Edits to an antibody Fv against a bacterial J domain-containing protein

The binder, an antibody Fv, covers a surface of a bacterial J domain-containing protein formed by an N-terminal helix, a second helix bearing hydrophobic and charged side chains, and the loop leading into it. All structures and outcomes here are computed predictions, and none comes from an experiment.

Target sequence: MTSSRDYYGILGLKESASFEDIKKRFRQLALKYHPDRNPGDPISEEMFKLVAEAYHVLSDQERRRLYDHKGHEGLKERGYRGFKRTADVLRTFSSEFFDFLGIAGTGSQRHPSRGADLCF

Starting Fv: VH: QVQLQQPGAELVKPGASVKLSCKASGYTFTASMMNWVKQRPGQGLEWIGNINPGSGRINYNEKFKRKATLTVDTSSSTAYMQLSSLTSDDSAVYYCVRLDLINTSGLYWGQGTLVTVSA VL: DIVMTQAAPSVSVTPGESVSISCRSSKSLVNGAGDTSLYWFLQRPGQSPQLLIYRASNRFSGVPDRFSGSGSGTAFTLRISRVEAEDVGVYYCLQMRELPFTFGAGTKLELK

Here is the predicted structure of the unmutated complex.
């Protein structure tokens, strides 16, 4: 069973959360589970990817609407996949990490998000 | 309510394979990691491996890498473990154990499947 | 591999009294977020294990408050106050800090 509550639960938010609330929780949790702070910790690695997935869906108006109406099944029907590796998260959100964490992602460059790992 | 449904027992012959199932309900299957644990009667617990149904990530204990194969069917919320080339050392209770990734606050144990390998 | 040691294979306690069960790890179980990846669970006779304590010190839902966990780093204690007959069984610690996840050998609680 898929539910619209698990991404909100991952970020510790209600389904009514604003985009600003979503961004704030992403900053907090991404730092907490960042691979540089959690080397060799398999659970933190999965949490980092899951937090990033939640943010990627909930911070985009169209993906959020689809998720709120159809849950994970709706996202899968549109070809959405989460992140396989922490490096993919760091690459996708490199500008966010630079802006609010002072930590450059892989490459230390701002890059547009690629769709290859996020079929949507 | 989280529930993990496992068959109670499997009787199998040496050299055969068995595929154990663990059907999850009452929670989002993909927001968790499903672990498998072996317990021989009167003995301790051994972690076999886990699978994240959301990411597809599989980790094996090296001790079991050639014995166990972990899979999931997300459409039915069911995790599977196949045990190959069974011997009497494989006779044990096998548990599925769901780790809740939200706040890492829960470990939920199935009731276990008793596998008996007998000629 | 992280070795989890429960030095006492069994403990005996008079009903209504308190007991402590120890577990040590060969490496620190503290992660980068400051959480300790140590879990306690009880296996009653004839039953599957059940979670008591997560992340070293947090009681799982429905677990009586006479169970408490303490410790950090490499040394951990499960304390059971006012022991009751339903507390009889084998207590295990589990680390989930690094692969492979490993269990202590268990400590059997018996009533005098």
């Amino acid at each position: 069973m898929t539910s619209s509550r698990d991404y909100y639960g991952i970020l510790g938010l209600k389904e009514s959360a604003s985009f600003e609330d979503i961004k704030k929780r992403f900053r907090q949790l991404a730092l907490k589970y960042h691979p540089d702070r959690n080397p060799g910790d398999p659970i933190s690695e999965e949490m980092f990817k899951l937090v990033a997935e939640a943010y990627h869906v909930l911070s985009d108006q169209e993906r959020r609407r689809l998720y709120d109406h159809k849950g994970h099944e709706g996202l899968k029907e549109r070809g959405y996949r989460g992140f396989k590796r922490t490096a993919d998260v760091l690459r996708t959100f490199s500008s966010e990490f630079f802006d609010f964490l002072g930590i450059a992602g892989t490459g230390s460059q701002r890059h547009p998000s690629r769709g290859a790992d996020l079929c949507f | 309510q989280v529930q993990l449904q496992q068959p109670g027992a499997e009787l199998v012959k040496p050299g055969a394979s068995v595929k154990l199932s663990c059907k999850a309900s009452g929670y989002t299957f993909t927001a968790s990691m499903m672990n498998w644990v072996k317990q021989r009667p009167g003995q301790g617990l051994e972690w076999i491996g886990n699978i994240n149904p959301g990411s597809g990530r599989i980790n094996y204990n090296e001790k079991f890498k050639r014995k166990a194969t972990l899979t999931v069917d997300t459409s039915s919320s069911t995790a599977y473990m196949q045990l190959s080339s069974l011997t009497s050392d494989d006779s044990a209770v096998y548990y599925c154990v769901r780790l809740d990734l939200i706040n890492t606050s829960g470990l939920y144990w199935g009731q276990g499947t008793l596998v008996t390998v007998s000629a | 591999d992280i070795v989890m040691t429960q030095a006492a294979p069994s403990v005996s306690v008079t009903p209504g009294e308190s007991v402590s069960i120890s577990c040590r790890s060969s490496k620190s179980l503290v992660n980068g977020a400051g959480d300790t990846s140590l879990y306690w669970f009880l296996q009653r006779p004839g039953q599957s294990p059940q979670l008591l304590i997560y992340r070293a010190s947090n009681r799982f839902s429905g677990v009586p408050d006479r169970f408490s966990g303490s410790g950090s780093g490499t040394a951990f204690t499960l304390r059971i106050s006012r022991v009751e007959a339903e507390d009889v069984g084998v207590y295990y610690c589990l680390q989930m800090r690094e692969l492979p996840f490993t269990f202590g050998a268990g400590t059997k609680l018996e009533l005098k």

Numbering runs sequentially along each chain, not by an antibody scheme. Residues labelled heavy-chain or light-chain are the binder's, and all others are the target's. Each mutant is built on and compared with the reference, the best design so far.

Mutant 1. Heavy-chain serine 55 to threonine and isoleucine 102 to glutamate, with light-chain glycine 32 to serine and leucine 99 to tyrosine, rank far worse. In the reference, these positions respectively hydrogen-bond to Glu46, pack against Asp6, Gly9 and Ile10, make backbone hydrogen bonds with Arg37 and Asn38, and rest on Pro42. The mutant has no reliable pose, so its contacts are unknown and no single edit can be blamed.

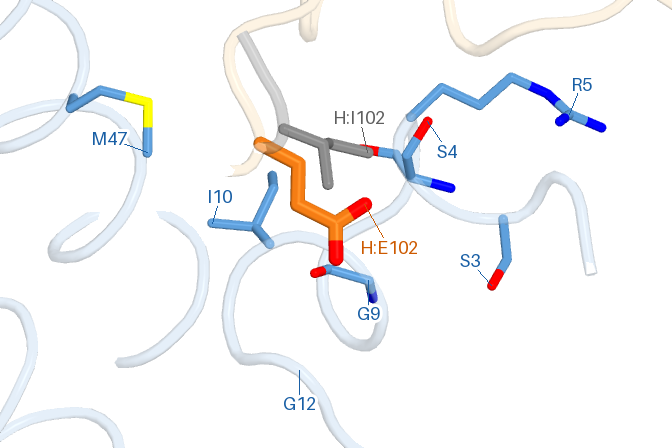
Heavy-chain isoleucine 102 to glutamate near Arg5, Gly9, Ile10 and Met47, with the old side chain gray, the new one orange and target residues blue. Only one of the repeated predictions is pictured each time, with dashes for its possible hydrogen bonds; some don't hold up in repeat predictions, and the text doesn't count them.

Mutant 2. Heavy-chain methionine 33 to leucine and leucine 101 to phenylalanine, with light-chain arginine 97 to glycine and leucine 99 to arginine, have a strongly negative predicted effect. The heavy-chain residues originally pack on Glu46 and on Met47 and Leu50, respectively, while light-chain Arg97 hydrogen-bonds to the backbone of Pro39 and Gly40. No dependable pose emerges. Glycine has no side chain to donate such bonds, and arginine may suit the nonpolar Pro42 ring poorly.

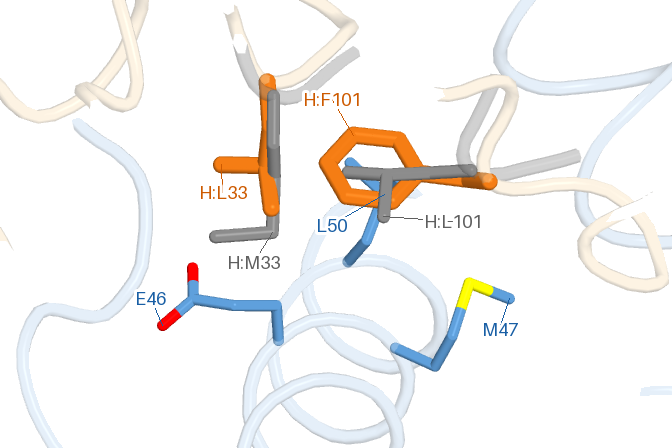
Heavy-chain leucine 101 to phenylalanine and methionine 33 to leucine, laid onto the reference pose beside Glu46, Met47 and Leu50.

Mutant 3. Heavy-chain isoleucine 102 to glutamate and light-chain arginine 97 to lysine are together predicted to be very harmful. The binder's placement is again uncertain. Glutamate may be unwelcome beside Asp6 in the starting pose, and lysine keeps the charge but lacks the branched guanidinium group that can bridge backbone oxygens.

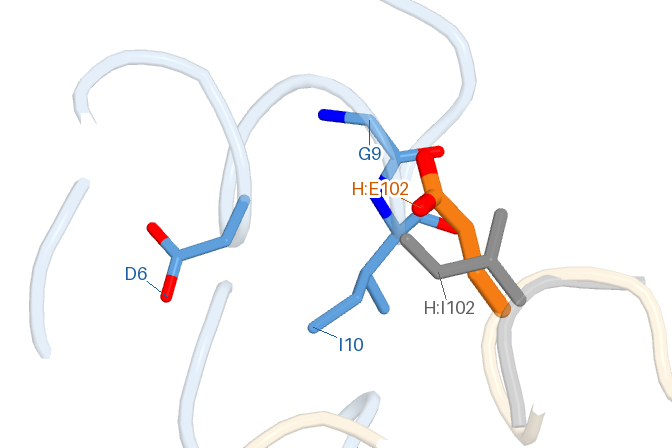
Heavy-chain isoleucine 102 to glutamate, shown with Asp6, Gly9 and Ile10.

Mutant 4. Heavy-chain alanine 31 to serine, serine 55 to arginine and leucine 101 to arginine, plus light-chain arginine 97 to threonine, rank much worse. The edits alter residues that contact Asp6, Glu46, the Met47–Leu50 patch and the loop backbone, and no trustworthy pose results. A charge facing that hydrophobic patch is plausibly costly, and threonine may be too short to reach the loop.

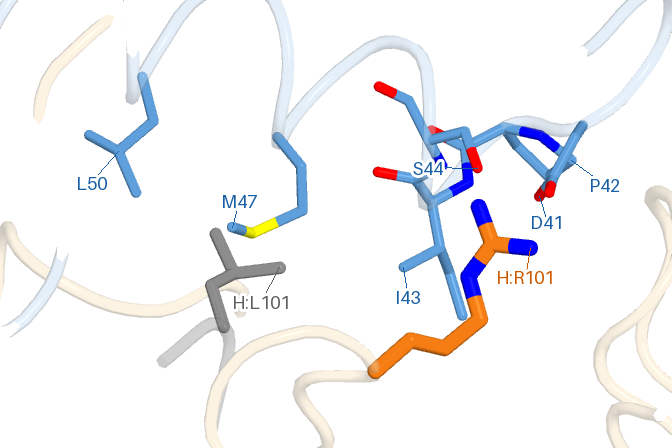
Heavy-chain leucine 101 to arginine, laid onto the reference pose near Ile43, Met47 and Leu50.

Mutant 5. For heavy-chain serine 32 to alanine and isoleucine 102 to arginine, with light-chain aspartate 35 to asparagine and leucine 99 to tyrosine, the predicted effect is strongly negative. Heavy-chain Ser32 has no persistent contact to lose, but light-chain Asp35 forms a salt bridge with Lys32 that neutral asparagine cannot reproduce. The residues packing on the N-terminal helix and Pro42 also grow, and the pose is unresolved.

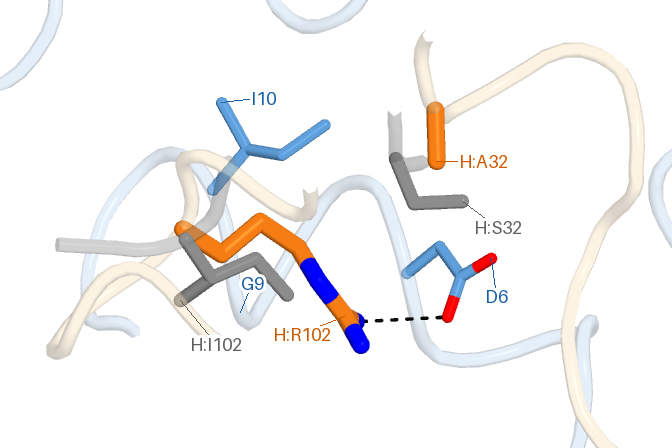
Heavy-chain isoleucine 102 to arginine and serine 32 to alanine, shown with Asp6, Gly9 and Ile10.

Mutant 6. Heavy-chain isoleucine 102 to arginine with light-chain methionine 96 to leucine is predicted to be very harmful. The light-chain edit keeps a hydrophobic residue at a position that packs on Ile43. Placing a long, charged side chain by Gly9 and Ile10 is the more drastic change and the likelier cause, though no credible pose is available to show it.

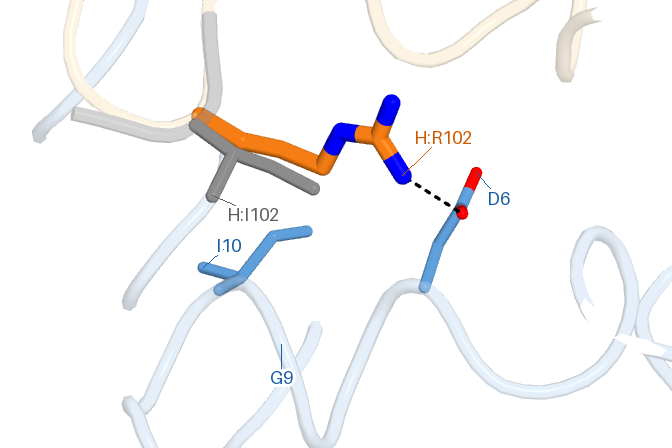
Heavy-chain isoleucine 102 to arginine beside Asp6, Gly9 and Ile10.

Mutant 7. Heavy-chain threonine 28 to alanine, phenylalanine 29 to aspartate and isoleucine 102 to histidine, with light-chain glycine 32 to aspartate, rank about level with the reference. The binder adopts a different pose, in which heavy-chain positions 28 and 102 leave the N-terminal helix and heavy-chain Asp29 pairs with Arg37. Light-chain Asp32 forms a salt bridge with Lys49 and hydrogen bonds with Thr86 and Ala87, but lies near the like-charged Glu45. Gains and losses apparently balance, and the starting design remains the reference.

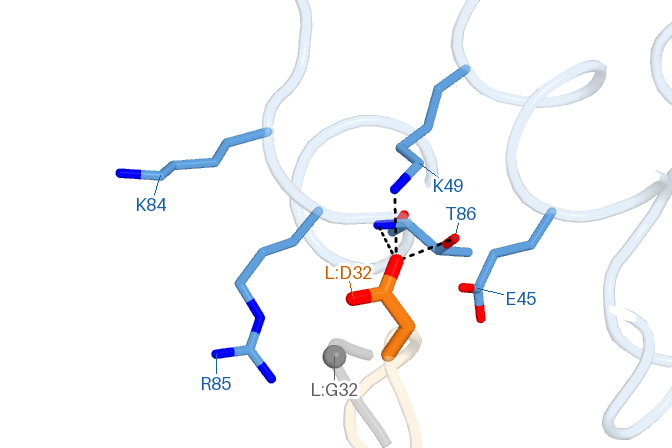
Light-chain glycine 32 to aspartate near Glu45, Lys49, Arg85 and Thr86, with the old binder laid onto the new pose.

Mutant 8. Heavy-chain asparagine 52 to tyrosine and leucine 99 to isoleucine, with light-chain alanine 33 to isoleucine and arginine 97 to lysine, rank far worse. In the reference, heavy-chain Asn52 hydrogen-bonds to Glu46, heavy-chain Leu99 packs on Ile43, and light-chain Ala33 rests on Lys32. The mutant cannot be placed with confidence. Tyrosine may crowd the Glu46 site, and the arginine that holds the loop is again missing.

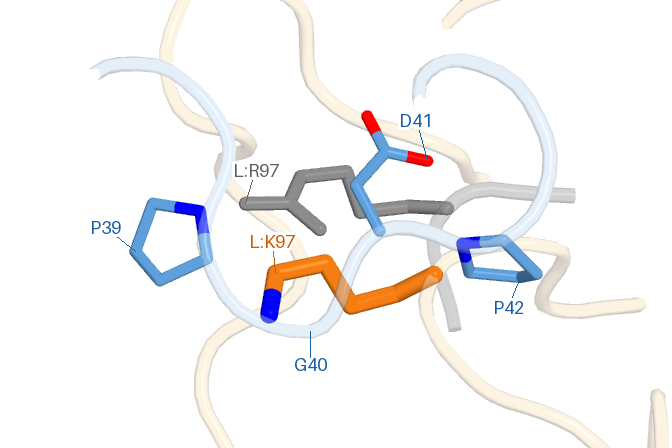
Light-chain arginine 97 to lysine beside Pro39, Gly40, Asp41 and Pro42.

Mutant 9. Heavy-chain glycine 54 to isoleucine, glycine 56 to aspartate and arginine 98 to glutamate, with light-chain methionine 96 to leucine, have a positive predicted effect. Neither glycine makes a lasting contact, whereas heavy-chain Ile54 packs on His72 and heavy-chain Asp56 grazes Lys76. Heavy-chain position 98 stays off the target, and light-chain Leu96 preserves the packing on Ile43.

The pose shifts: heavy-chain Asn52 and Arg57 gain packing on Glu46 and Lys49, and heavy-chain Thr74 hydrogen-bonds to Glu73. Heavy-chain Leu101 leaves Leu50, and the light-chain bonds to Arg37 and Lys32 are lost. The added CDR-H2 surface may outweigh these losses. This mutant becomes the reference.

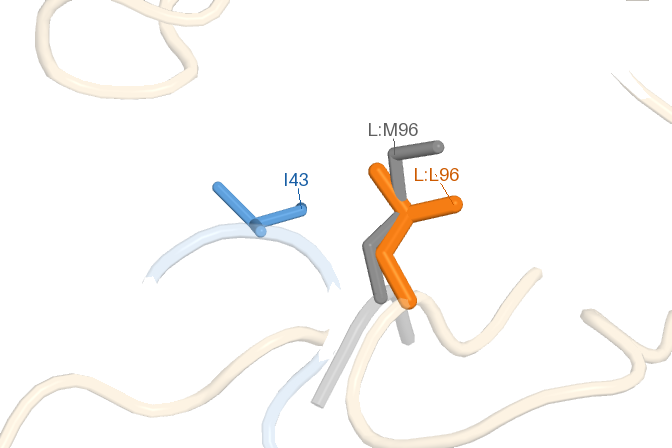
Light-chain methionine 96 to leucine beside Ile43.

Mutant 10. Heavy-chain tyrosine 27 to phenylalanine and threonine 104 to aspartate, with light-chain glycine 32 to arginine and alanine 33 to serine, are predicted to be harmless but no help. In place of faint contacts, light-chain Arg32 packs on Arg37 and Pro39, and light-chain Ser33 hydrogen-bonds to Asn38. Heavy-chain Ile102 gains Gly9, position 104 of that chain loses its slight touch on Ile43, and position 27 stays clear. Extra contact with the loop seems to count for little, and the edits are not kept.

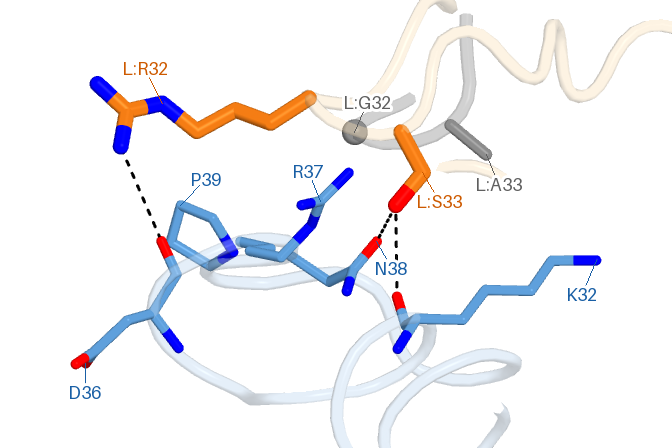
Light-chain glycine 32 to arginine and alanine 33 to serine near Arg37, Asn38 and Pro39.

Mutant 11. Light-chain asparagine 31 to leucine and leucine 99 to glycine rank worse. The new leucine packs on Asp41, which asparagine only brushes, but offers the carboxylate no polar partner. Glycine gives up most of the contact with Pro42. Either change could account for the decline.

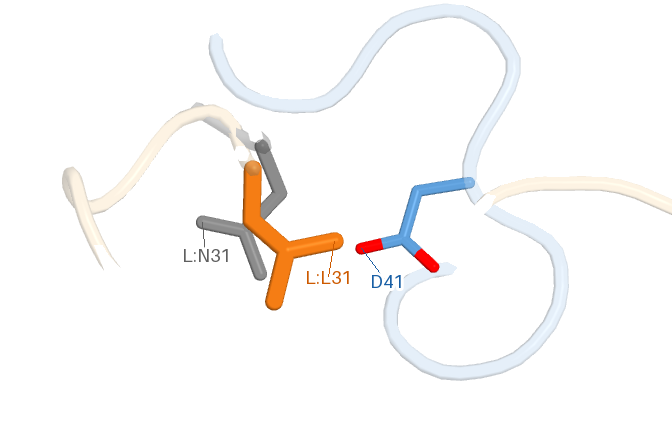
Light-chain asparagine 31 to leucine beside Asp41.

Mutant 12. Heavy-chain serine 32 to alanine and light-chain serine 37 to methionine are predicted to be very helpful. Neither serine has a stable target contact, nor does the alanine. The methionine just reaches Ile43, and heavy-chain Ile102 gains packing on Met47. These small changes do not explain so large a gain, although nonpolar side chains might help settle the binder's loops around Ile43. Both edits enter the reference.

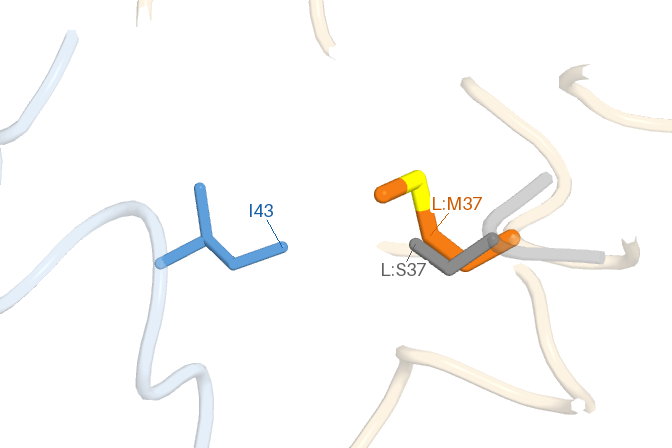
Light-chain serine 37 to methionine beside Ile43.

Mutant 13. With heavy-chain threonine 28 to serine, glutamate 98 to arginine, isoleucine 102 to glutamate and asparagine 103 to aspartate, the design ranks better. Heavy-chain Glu102 trades packing on Met47 for light contact with Gly9, Tyr33 and Met47. The other edited residues, including the restored arginine, make no sustained contact, so the source of the gain is unclear. The glutamate also appears in mutants 1 and 3, and may be tolerated here because this position no longer lies against Asp6. All four edits are carried forward.

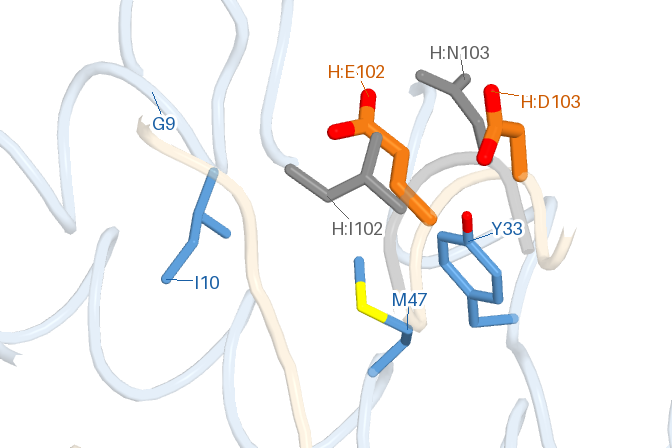
Heavy-chain isoleucine 102 to glutamate and asparagine 103 to aspartate, shown with Gly9, Ile10, Tyr33 and Met47.

Mutant 14. Light-chain glycine 32 to valine and phenylalanine 101 to tyrosine have a negative predicted effect. Valine adds packing on Arg37 and Pro39, tyrosine stays on Pro42, and heavy-chain Arg57 gains a salt bridge with Glu53. However, light-chain Arg97 loses its hydrogen bond to the Pro39 backbone, which may matter more than the additions.

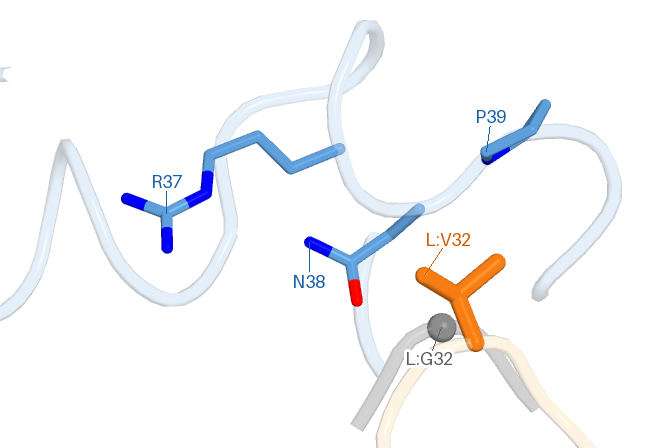
Light-chain glycine 32 to valine near Arg37, Asn38 and Pro39.

The best design is mutant 13, which ranks far better than the start and has a confidently predicted interface. It carries heavy-chain Ser28, Ala32, Ile54, Asp56, Glu102 and Asp103, and light-chain Met37 and Leu96.

Final Fv: VH: QVQLQQPGAELVKPGASVKLSCKASGYSFTAAMMNWVKQRPGQGLEWIGNINPISDRINYNEKFKRKATLTVDTSSSTAYMQLSSLTSDDSAVYYCVRLDLEDTSGLYWGQGTLVTVSA VL: DIVMTQAAPSVSVTPGESVSISCRSSKSLVNGAGDTMLYWFLQRPGQSPQLLIYRASNRFSGVPDRFSGSGSGTAFTLRISRVEAEDVGVYYCLQLRELPFTFGAGTKLELK

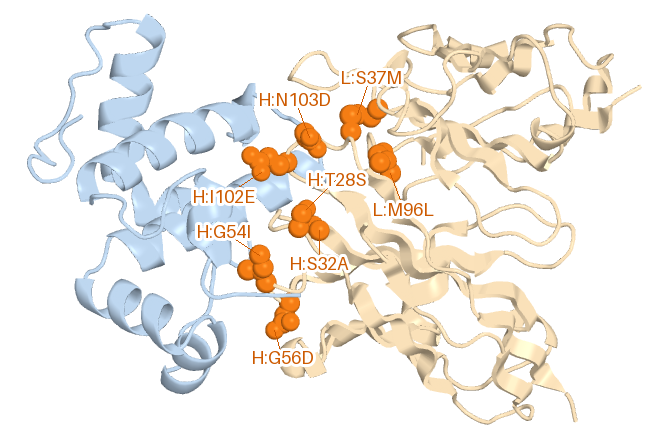
The final complex, with the target pale blue, the binder pale orange and side chains that differ from the start as orange spheres.

The predictions favor a largely hydrophobic cover for Pro42, Ile43 and Met47. Light-chain Leu99 and Phe101 pack on the proline, heavy-chain Leu99, Leu101 and Thr104 surround Ile43, and heavy-chain Leu101 also reaches Met47. Glu46 is best met by hydrogen-bond donors and a positive charge, here heavy-chain Asn52, Ser55 and Arg57. At the edge, heavy-chain Ile54 ends up against Asp6 and Leu50, and heavy-chain Asp56 pairs with Lys76. An arginine at light-chain position 97 is favored for holding the Pro39–Gly40 backbone.

Because edits always come in groups, the cautions are inferences. The predictions argue against replacing that arginine, putting larger residues at heavy-chain positions 52, 55 and 101, or exchanging light-chain Leu99. Extra bulk at light-chain position 32 brings no predicted benefit. Charge at heavy-chain position 102 fares badly in the starting design, yet glutamate is accepted once the pose has shifted, so that position must be judged in context.